# A nanobody against a DUF6471 domain: charges, loops and a nonpolar patch

How do you grip a surface that is greasy in one place and charged in the next? That was the problem posed by a site on a DUF6471 domain-containing protein from Ralstonia pickettii. Nonpolar side chains gain from being covered, whereas lysines and arginines are comfortable in water and need compensation for leaving it. Nothing here rests on measurement: every structure and every outcome was computed.

The target sequence was: MGVPESVRGAESKIQRGSFRFSFFIQILKALDSEYPAQWEPYLETDDSWETAAARILRHELDASDMDIHTFAMRLSEMEISIEAETLESIVSLGEFPFSLVLQLSSFAPVSQLCRFVDQKDIEETAGIR

The starting nanobody was: EVQLVESGGGLVQPGGSLRLSCAASGFPIYFQGIAWFRQAPGKEREGVSGINVDDGSTYYADSVKGRFTISSDNAKNTVYLQMNSLRPEDTAVYYCARLLFLDVDEDTLGDVDYWGKGTLVTVSS

Co-folded model of the target and the binder:
């Protein structure tokens, strides 16, 4: 078989969600794939994929009654040190990896996300950081 | 708008040192994989080094390991490449790039999201 060693490495990075969330949702739409129903309003617009990513993450934070300051605090508990202002900028620009969504889901479950990622991968992302 | 601006290139003698800077604008470099590539005349662009700005992990191509050091400064939104013990073979245009993946290794350097314009490094006596 012609599968190189790096294929396993790439699969692990995909499972950890180290790619941009805006790219993930773009692929979901391009492949006409299913996604959590609460994301649909944000994917039914002509906005950029980054704008859609930002709105989706904001929606999930609001659904968990979590503001950016609280999110930054919870991330610091997972050894991810980030200032709330910097985190606000990243979230608002939609320039964040899918792993940030997985980290959110480890302490504030995102409805239906487990249909697209293994729960073990969510827990590993939260612990590895 | 996302931009990556390289600086610090120039002419240097063999054995010398240079420090390249990659100033990012339009996005915070935190949570990004940032890498340096180079392209010598008549050759394909190749990965040199990369950094996961989140956890600080790094990648180096075998040809530069031990001589080059990649680092970041979040306050200046800038990534650096310190190049020591330079050789004529290091002569190239050096490009800063933002990766699709946060993790950096030989495979992820192949997936570039945005390219800088490049800065020329010439190592010659």
């Amino acid at each position: 078989m012609g599968v190189p060693e790096s294929v396993r490495g790439a699969e692990s990075k995909i499972q950890r969600g180290s790619f941009r969330f805006s790219f993930f949702i773009q692929i979901l739409k391009a492949l006409d794939s299913e996604y959590p129903a609460q994301w649909e309003p944000y994917l039914e617009t002509d906005d950029s994929w980054e704008t859609a990513a930002a709105r989706i993450l904001r929606h999930e934070l609001d659904a968990s009654d979590m503001d950016i300051h609280t999110f930054a605090m919870r991330l610091s508990e997972m050894e991810i040190s980030i200032e709330a202002e910097t985190l606000e900028s990243i979230v608002s620009l939609g320039e964040f990896p899918f792993s940030l969504v997985l980290q959110l889901s480890s302490f504030a479950p995102v409805s239906q996300l487990c249909r697209f990622v293994d729960q073990k991968d969510i827990e590993e992302t939260a612990g590895i950081r | 708008e996302v931009q990556l601006v390289e600086s610090g290139g120039g002419l240097v003698q063999p054995g010398g040192s240079l420090r390249l800077s990659c100033a990012a604008s339009g996005f915070p470099i935190y949570f990004q994989g940032i890498a340096w590539f180079r392209q010598a005349p008549g050759k394909e662009r190749e990965g040199v080094s990369g950094i996961n700005v989140d956890d600080g992990s790094t990648y180096y191509a075998d040809s530069v390991k031990g001589r080059f050091t990649i680092s970041s400064d979040n306050a200046k939104n800038t990534v650096y490449l310190q190049m020591n013990s330079l050789r004529p073979e290091d002569t190239a245009v050096y490009y800063c790039a933002r990766l699709l993946f946060l993790d950096v290794d030989e495979d992820t350097l192949g997936d570039v999201d945005y390219w800088g314009k490049g800065t020329l490094v010439t190592v010659s006596s």

Residues are numbered sequentially along each chain, without an antibody numbering scheme. In the starting model, the binder's CDR1 loop covered a nonpolar patch around target Ile82 and Ile90, while its CDR3 loop ran past target Lys13, Arg16 and Arg20. Each step altered the best design so far, which I will call the incumbent.

## The nonpolar contacts and their edges

The first step combined Y30M and D107W. Provided both were present, the binder's hold on the target was predicted to tighten, and the pair was carried forward. Binder Tyr30 had rested against target Ile82 and Ile90 and hydrogen-bonded to the backbone of target Ser81. Methionine gave up that bond but kept the nonpolar contacts, which suit its flexible, greasy side chain. Binder Trp107 lay against target Ser6, as the aspartate had, and binder Pro28 picked up target Thr86. Because the changes arrived together, we cannot credit either alone.

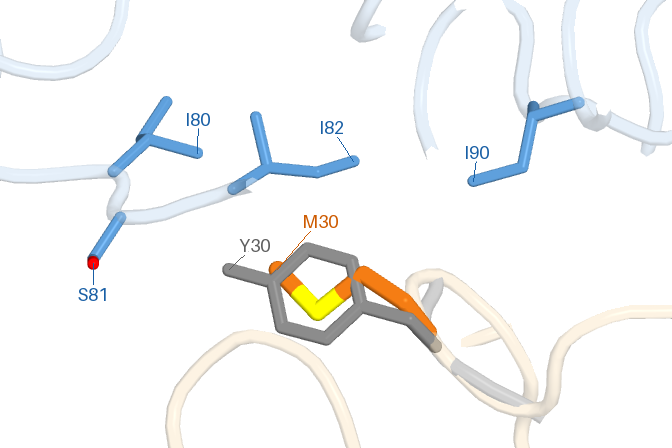
Y30M is shown near target Ile80, Ser81, Ile82 and Ile90, with the old side chain gray, the new one orange and the target's residues blue. In every panel, a dashed line is a polar contact in that particular model; the discussion ignores those that don't recur across predictions.

Next came L100P. This variant outperformed the incumbent in predicted binding and replaced it. Binder Leu100 had leaned on target Phe23, whereas proline only grazed target Arg20, and the backbone hydrogen bond from binder Leu99 to that arginine disappeared. The contacts do not explain the gain. Proline may have restricted the loop in a useful way.

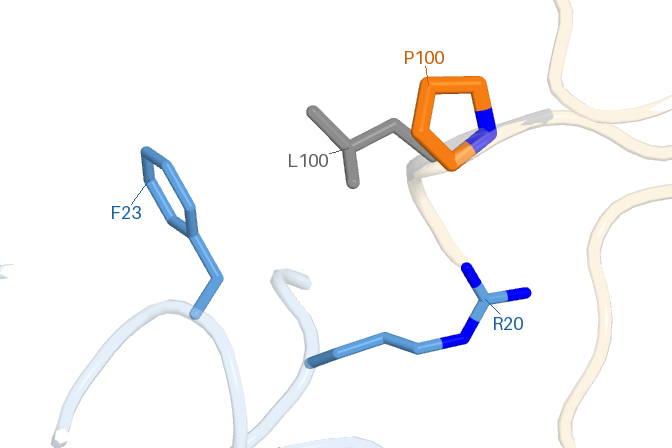
L100P is shown with target Arg20 and Phe23.

G26T, in CDR1, probably improved binding, according to the prediction, and it too was kept. Glycine and threonine both merely brushed target Leu93, so again no new contact accounted for the result. Threonine allows fewer backbone conformations, which might have steadied the loop.

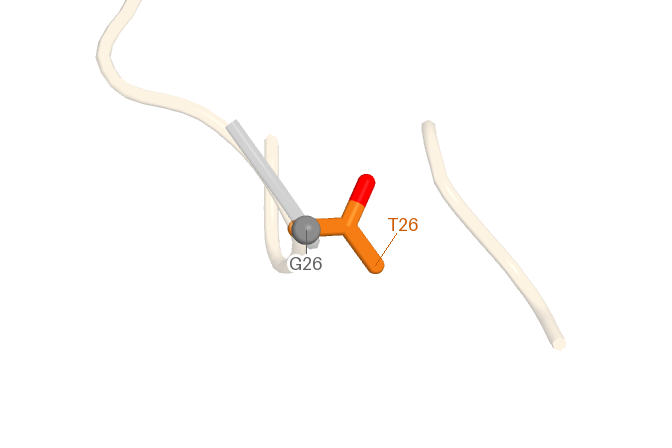
G26T is shown with no target residue near enough to draw.

## CDR3 along the target's Ser18

With L102Y installed, the design was predicted to be an inferior binder. Binder Leu102 had made a backbone-to-backbone hydrogen bond with target Ser18 and nestled against that serine and target Pro97. Tyrosine held no steady contact at all. I would infer that the larger ring did not fit, and that accommodating it pulled the backbone away too.

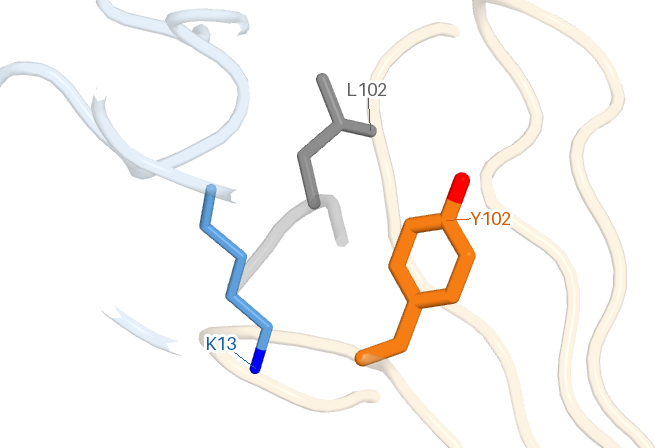
L102Y is shown with target Lys13, the old binder laid onto the new pose.

When D103S was introduced next door, the computed verdict for binding was impairment. Binder Asp103 had formed a salt bridge with target Arg16, and had both touched and hydrogen-bonded to target Ser18. The new serine, shorter and uncharged, kept only a glancing contact with the latter. A polar group alone was apparently not enough.

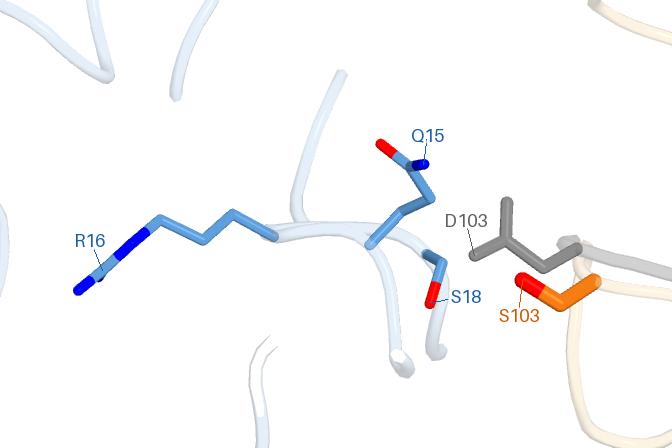
D103S is shown with target Gln15, Arg16 and Ser18.

With D103V at the same position, the modelled hold loosened, and aspartate stayed. Valine only skimmed target Arg16 and Ser18, offering neither the salt bridge nor the hydrogen bond. Taken together, the polar and the nonpolar replacement suggested that the carboxylate was what mattered here.

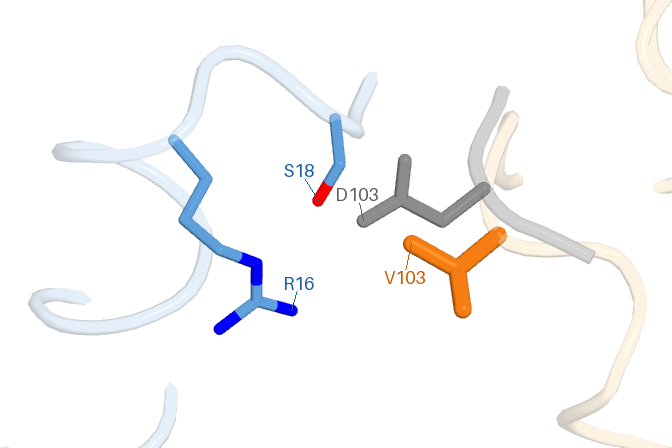
D103V is shown with target Arg16 and Ser18.

## Around the target's Arg20 and Lys13

The L99N variant underperformed the incumbent in predicted binding. In the incumbent, binder Leu99 had by now recovered its backbone hydrogen bond to target Arg20. Asparagine made no lasting contact, and the pose shifted. Although binder Pro100 settled against that arginine, binder Phe31 left target Ile80, binder Phe101 left target Phe19, and binder Leu102 lost its backbone bond to target Ser18. Such scattered losses suggested that the leucine had helped hold the loop in shape.

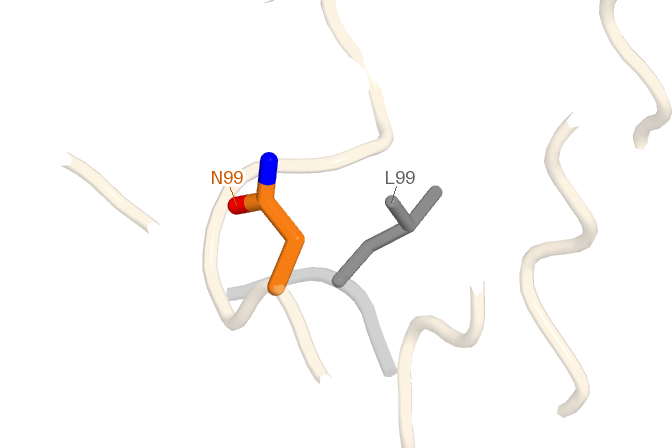
L99N is shown with no target residue close enough to include.

P100D probably improved binding, as modelled, and became part of the incumbent. Where proline had hardly reached target Arg20, aspartate formed a salt bridge with it. Binder Asp105 also regained a bridge to target Lys13 that had been present at the start. Whatever proline had offered over leucine, a complementary charge seemed to be worth more.

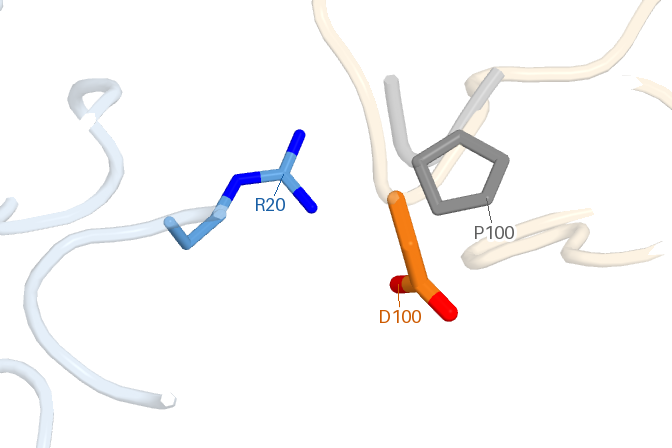
P100D is shown with target Arg20.

With D105E installed, the design proved a far inferior binder in the prediction. Notice that the charge was the same and the side chain just one methylene longer. Yet binder Glu105 paired with target Arg16 instead of Lys13, and binder Asp103 no longer rested on target Ser18. The extra reach may have drawn the acid to a partner that Asp103 already served.

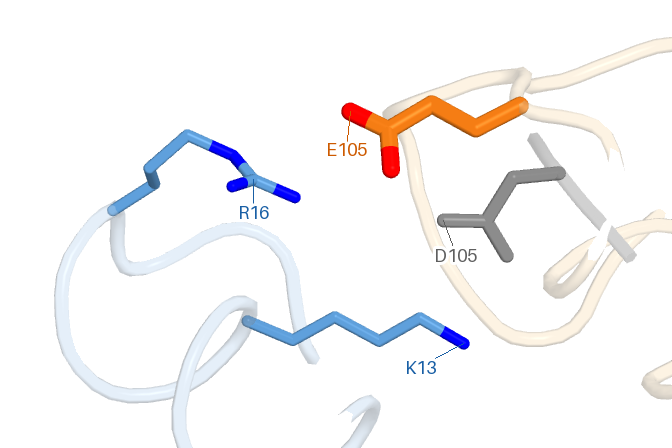
D105E is shown with target Lys13 and Arg16.

When Q32E was introduced in CDR1, the predicted verdict was weaker binding. Binder Gln32 had hydrogen-bonded to target Arg20 and to the backbone of target Glu95. Glutamate made a salt bridge with the arginine, but the backbone bond went, as did the bridge from binder Asp100. An amide can donate a hydrogen bond where a carboxylate cannot, and the new acid may also have competed for an arginine that already had partners.

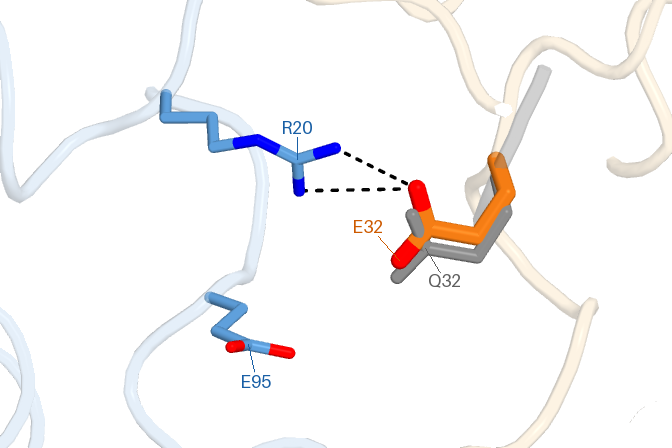
Q32E is shown with target Arg20 and Glu95.

With L99I present, the binder's hold was expected to loosen sharply. Isoleucine kept the backbone bond to target Arg20, and binder Phe101 even gained contact with target Phe23. Farther along, however, binder Asp103 came off target Ser18, and binder Asp105 lost its bridge to target Lys13. Moving the side chain's branch closer to the backbone plausibly distorted the loop.

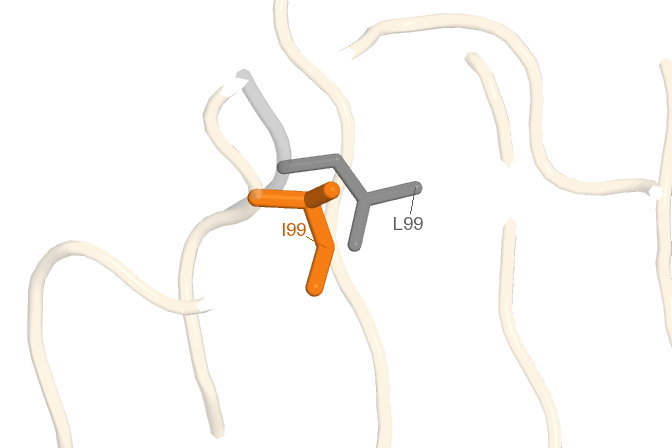
L99I is shown with no target residue within drawing distance.

## The flank of CDR1 and the length of CDR3

The F27S variant fell short of the incumbent in computed binding. Binder Phe27 had only brushed target Leu93, and serine brushed both that residue and target Glu95, so the contacts offered little explanation. An aromatic residue here often supports CDR1 from within, and that support may have been lost.

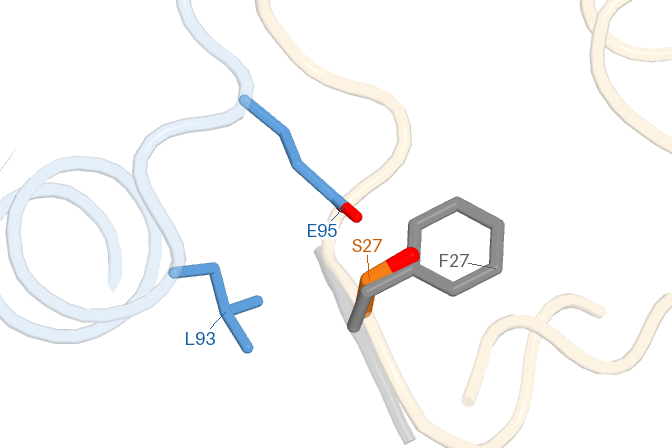
F27S is shown with target Leu93 and Glu95.

F101I and L102S, made together, probably impaired binding, by the prediction. Binder Ile101 kept the phenylalanine's contacts with target Ser18 and Phe19 and added target Lys13. Binder Ser102 preserved the backbone bond to target Ser18 but lost the leucine's snug fit against it and target Pro97. The salt bridges from binder Asp100 and Asp105 also vanished. Either change, or both, could have been responsible.

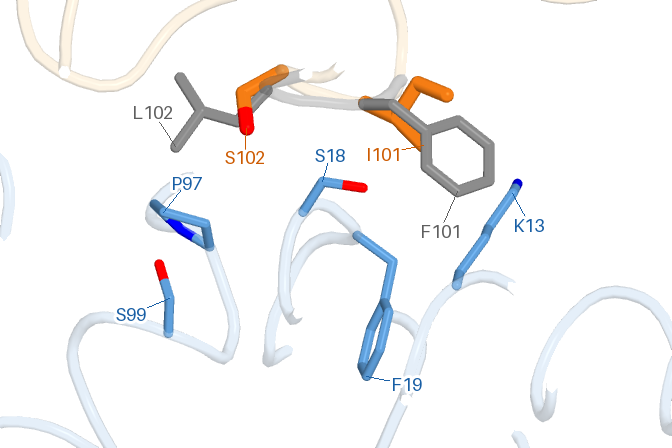
F101I and L102S are shown with target Lys13, Ser18, Phe19, Pro97 and Ser99.

With L99F installed, the nanobody was predicted to be a much poorer binder. The backbone bond to target Arg20 survived, and binder Asp100 added its own. But binder Pro28 parted from target Ser89, and, as with isoleucine, binder Asp103 and Asp105 lost contacts with target Ser18 and Lys13, respectively. Being nonpolar was evidently insufficient at position 99, where shape seemed to count as well.

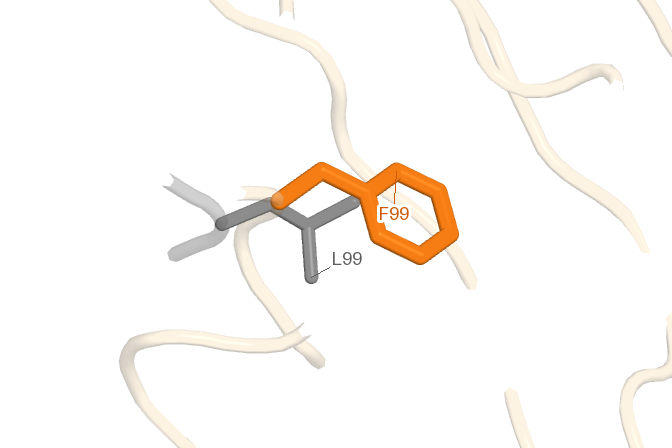
L99F is shown without target residues, none being close enough to draw.

When L99A and F101Y were introduced together, the computed verdict was severe impairment. The pose shifted, binder Ala99 traded the backbone bond for a faint touch on target Arg20, and binder Tyr101 kept target Ser18 but lost Phe19. Binder Leu102 lost its backbone bond to that serine, binder Asp103 no longer lay against it, and the bridge from binder Asp105 to target Lys13 broke. The disruption resembled that of other replacements for Leu99, although the tyrosine's share could not be separated.

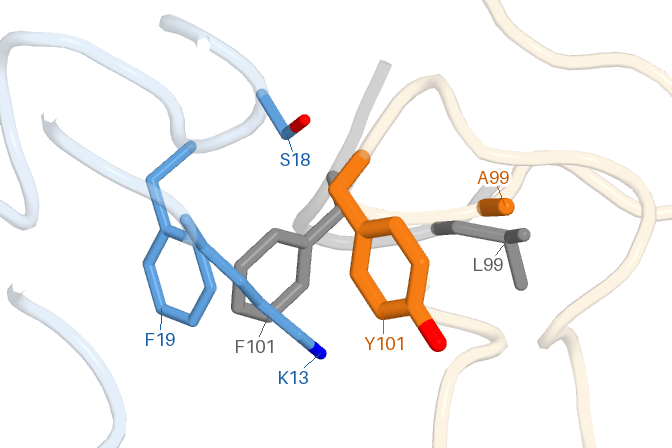
F101Y and L99A are shown with target Lys13, Ser18 and Phe19.

With T108D present, the predicted hold loosened. Binder Thr108 had lain against target Lys13, so an acid might have seemed a natural partner, but the aspartate found no stable contact. The lysine paired with binder Asp111 and let go of binder Asp105. Binder Asp100 also lost its bridge to target Arg20, and binder Pro28 left target Ser89. Adding charge to an already acidic loop appeared to reshuffle its pairings unfavorably.

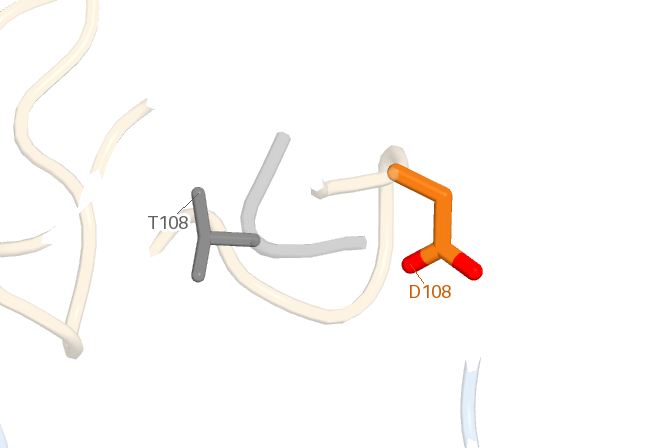
T108D is shown with the old binder laid onto the new pose and no target residue near enough to draw.

## The interface as a whole

The best design carried G26T, Y30M, L100D (reached by way of proline) and D107W. It was predicted to bind far better than the starting nanobody, and its interface was modelled with confidence.

Its sequence was: EVQLVESGGGLVQPGGSLRLSCAASTFPIMFQGIAWFRQAPGKEREGVSGINVDDGSTYYADSVKGRFTISSDNAKNTVYLQMNSLRPEDTAVYYCARLDFLDVDEWTLGDVDYWGKGTLVTVSS

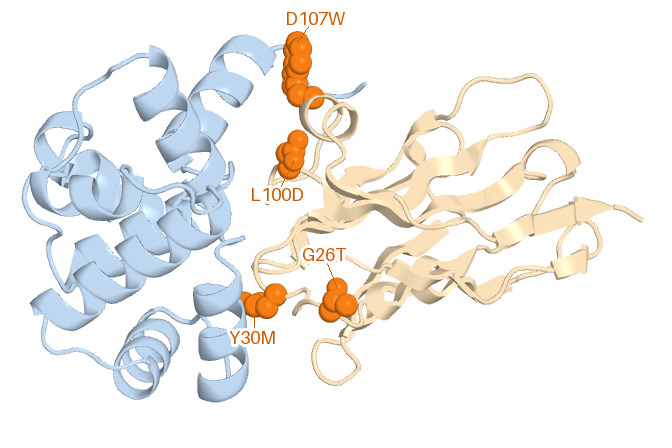
The whole final complex is shown with the target pale blue, the binder pale orange and the side chains that differ from the start as orange spheres.

So what did this target want? Over its nonpolar patch, the predictions favored a design with binder Pro28, Met30 and Phe31 gathered around target Ile90. Pro28 and Phe31 were never varied, and Met30 was tested only alongside Trp107. Nearby, they preferred threonine at binder position 26 and phenylalanine at 27, perhaps for loop shape, and an amide at 32 linking target Arg20 to the backbone of target Glu95.

Along the basic stretch, they favored short, well-placed acids: binder Asp100 for target Arg20, binder Asp103 for target Arg16, and binder Asp105 for target Lys13. Salt bridges from binder Asp113 to target Arg20 and from binder Arg98 to target Glu95 were also present, though untested. Among these charges, the preferred loop kept Leu99, Phe101 and Leu102, the last with its backbone bonded to target Ser18.

The predictions argued against replacing binder Leu99, even with its isomer, against putting tyrosine at 102, and against removing the acid at 103 or lengthening the one at 105. They also disfavored new acids at 32 and 108. On this positively charged surface, an added negative charge was predicted to help where it gained a partner without displacing another pairing.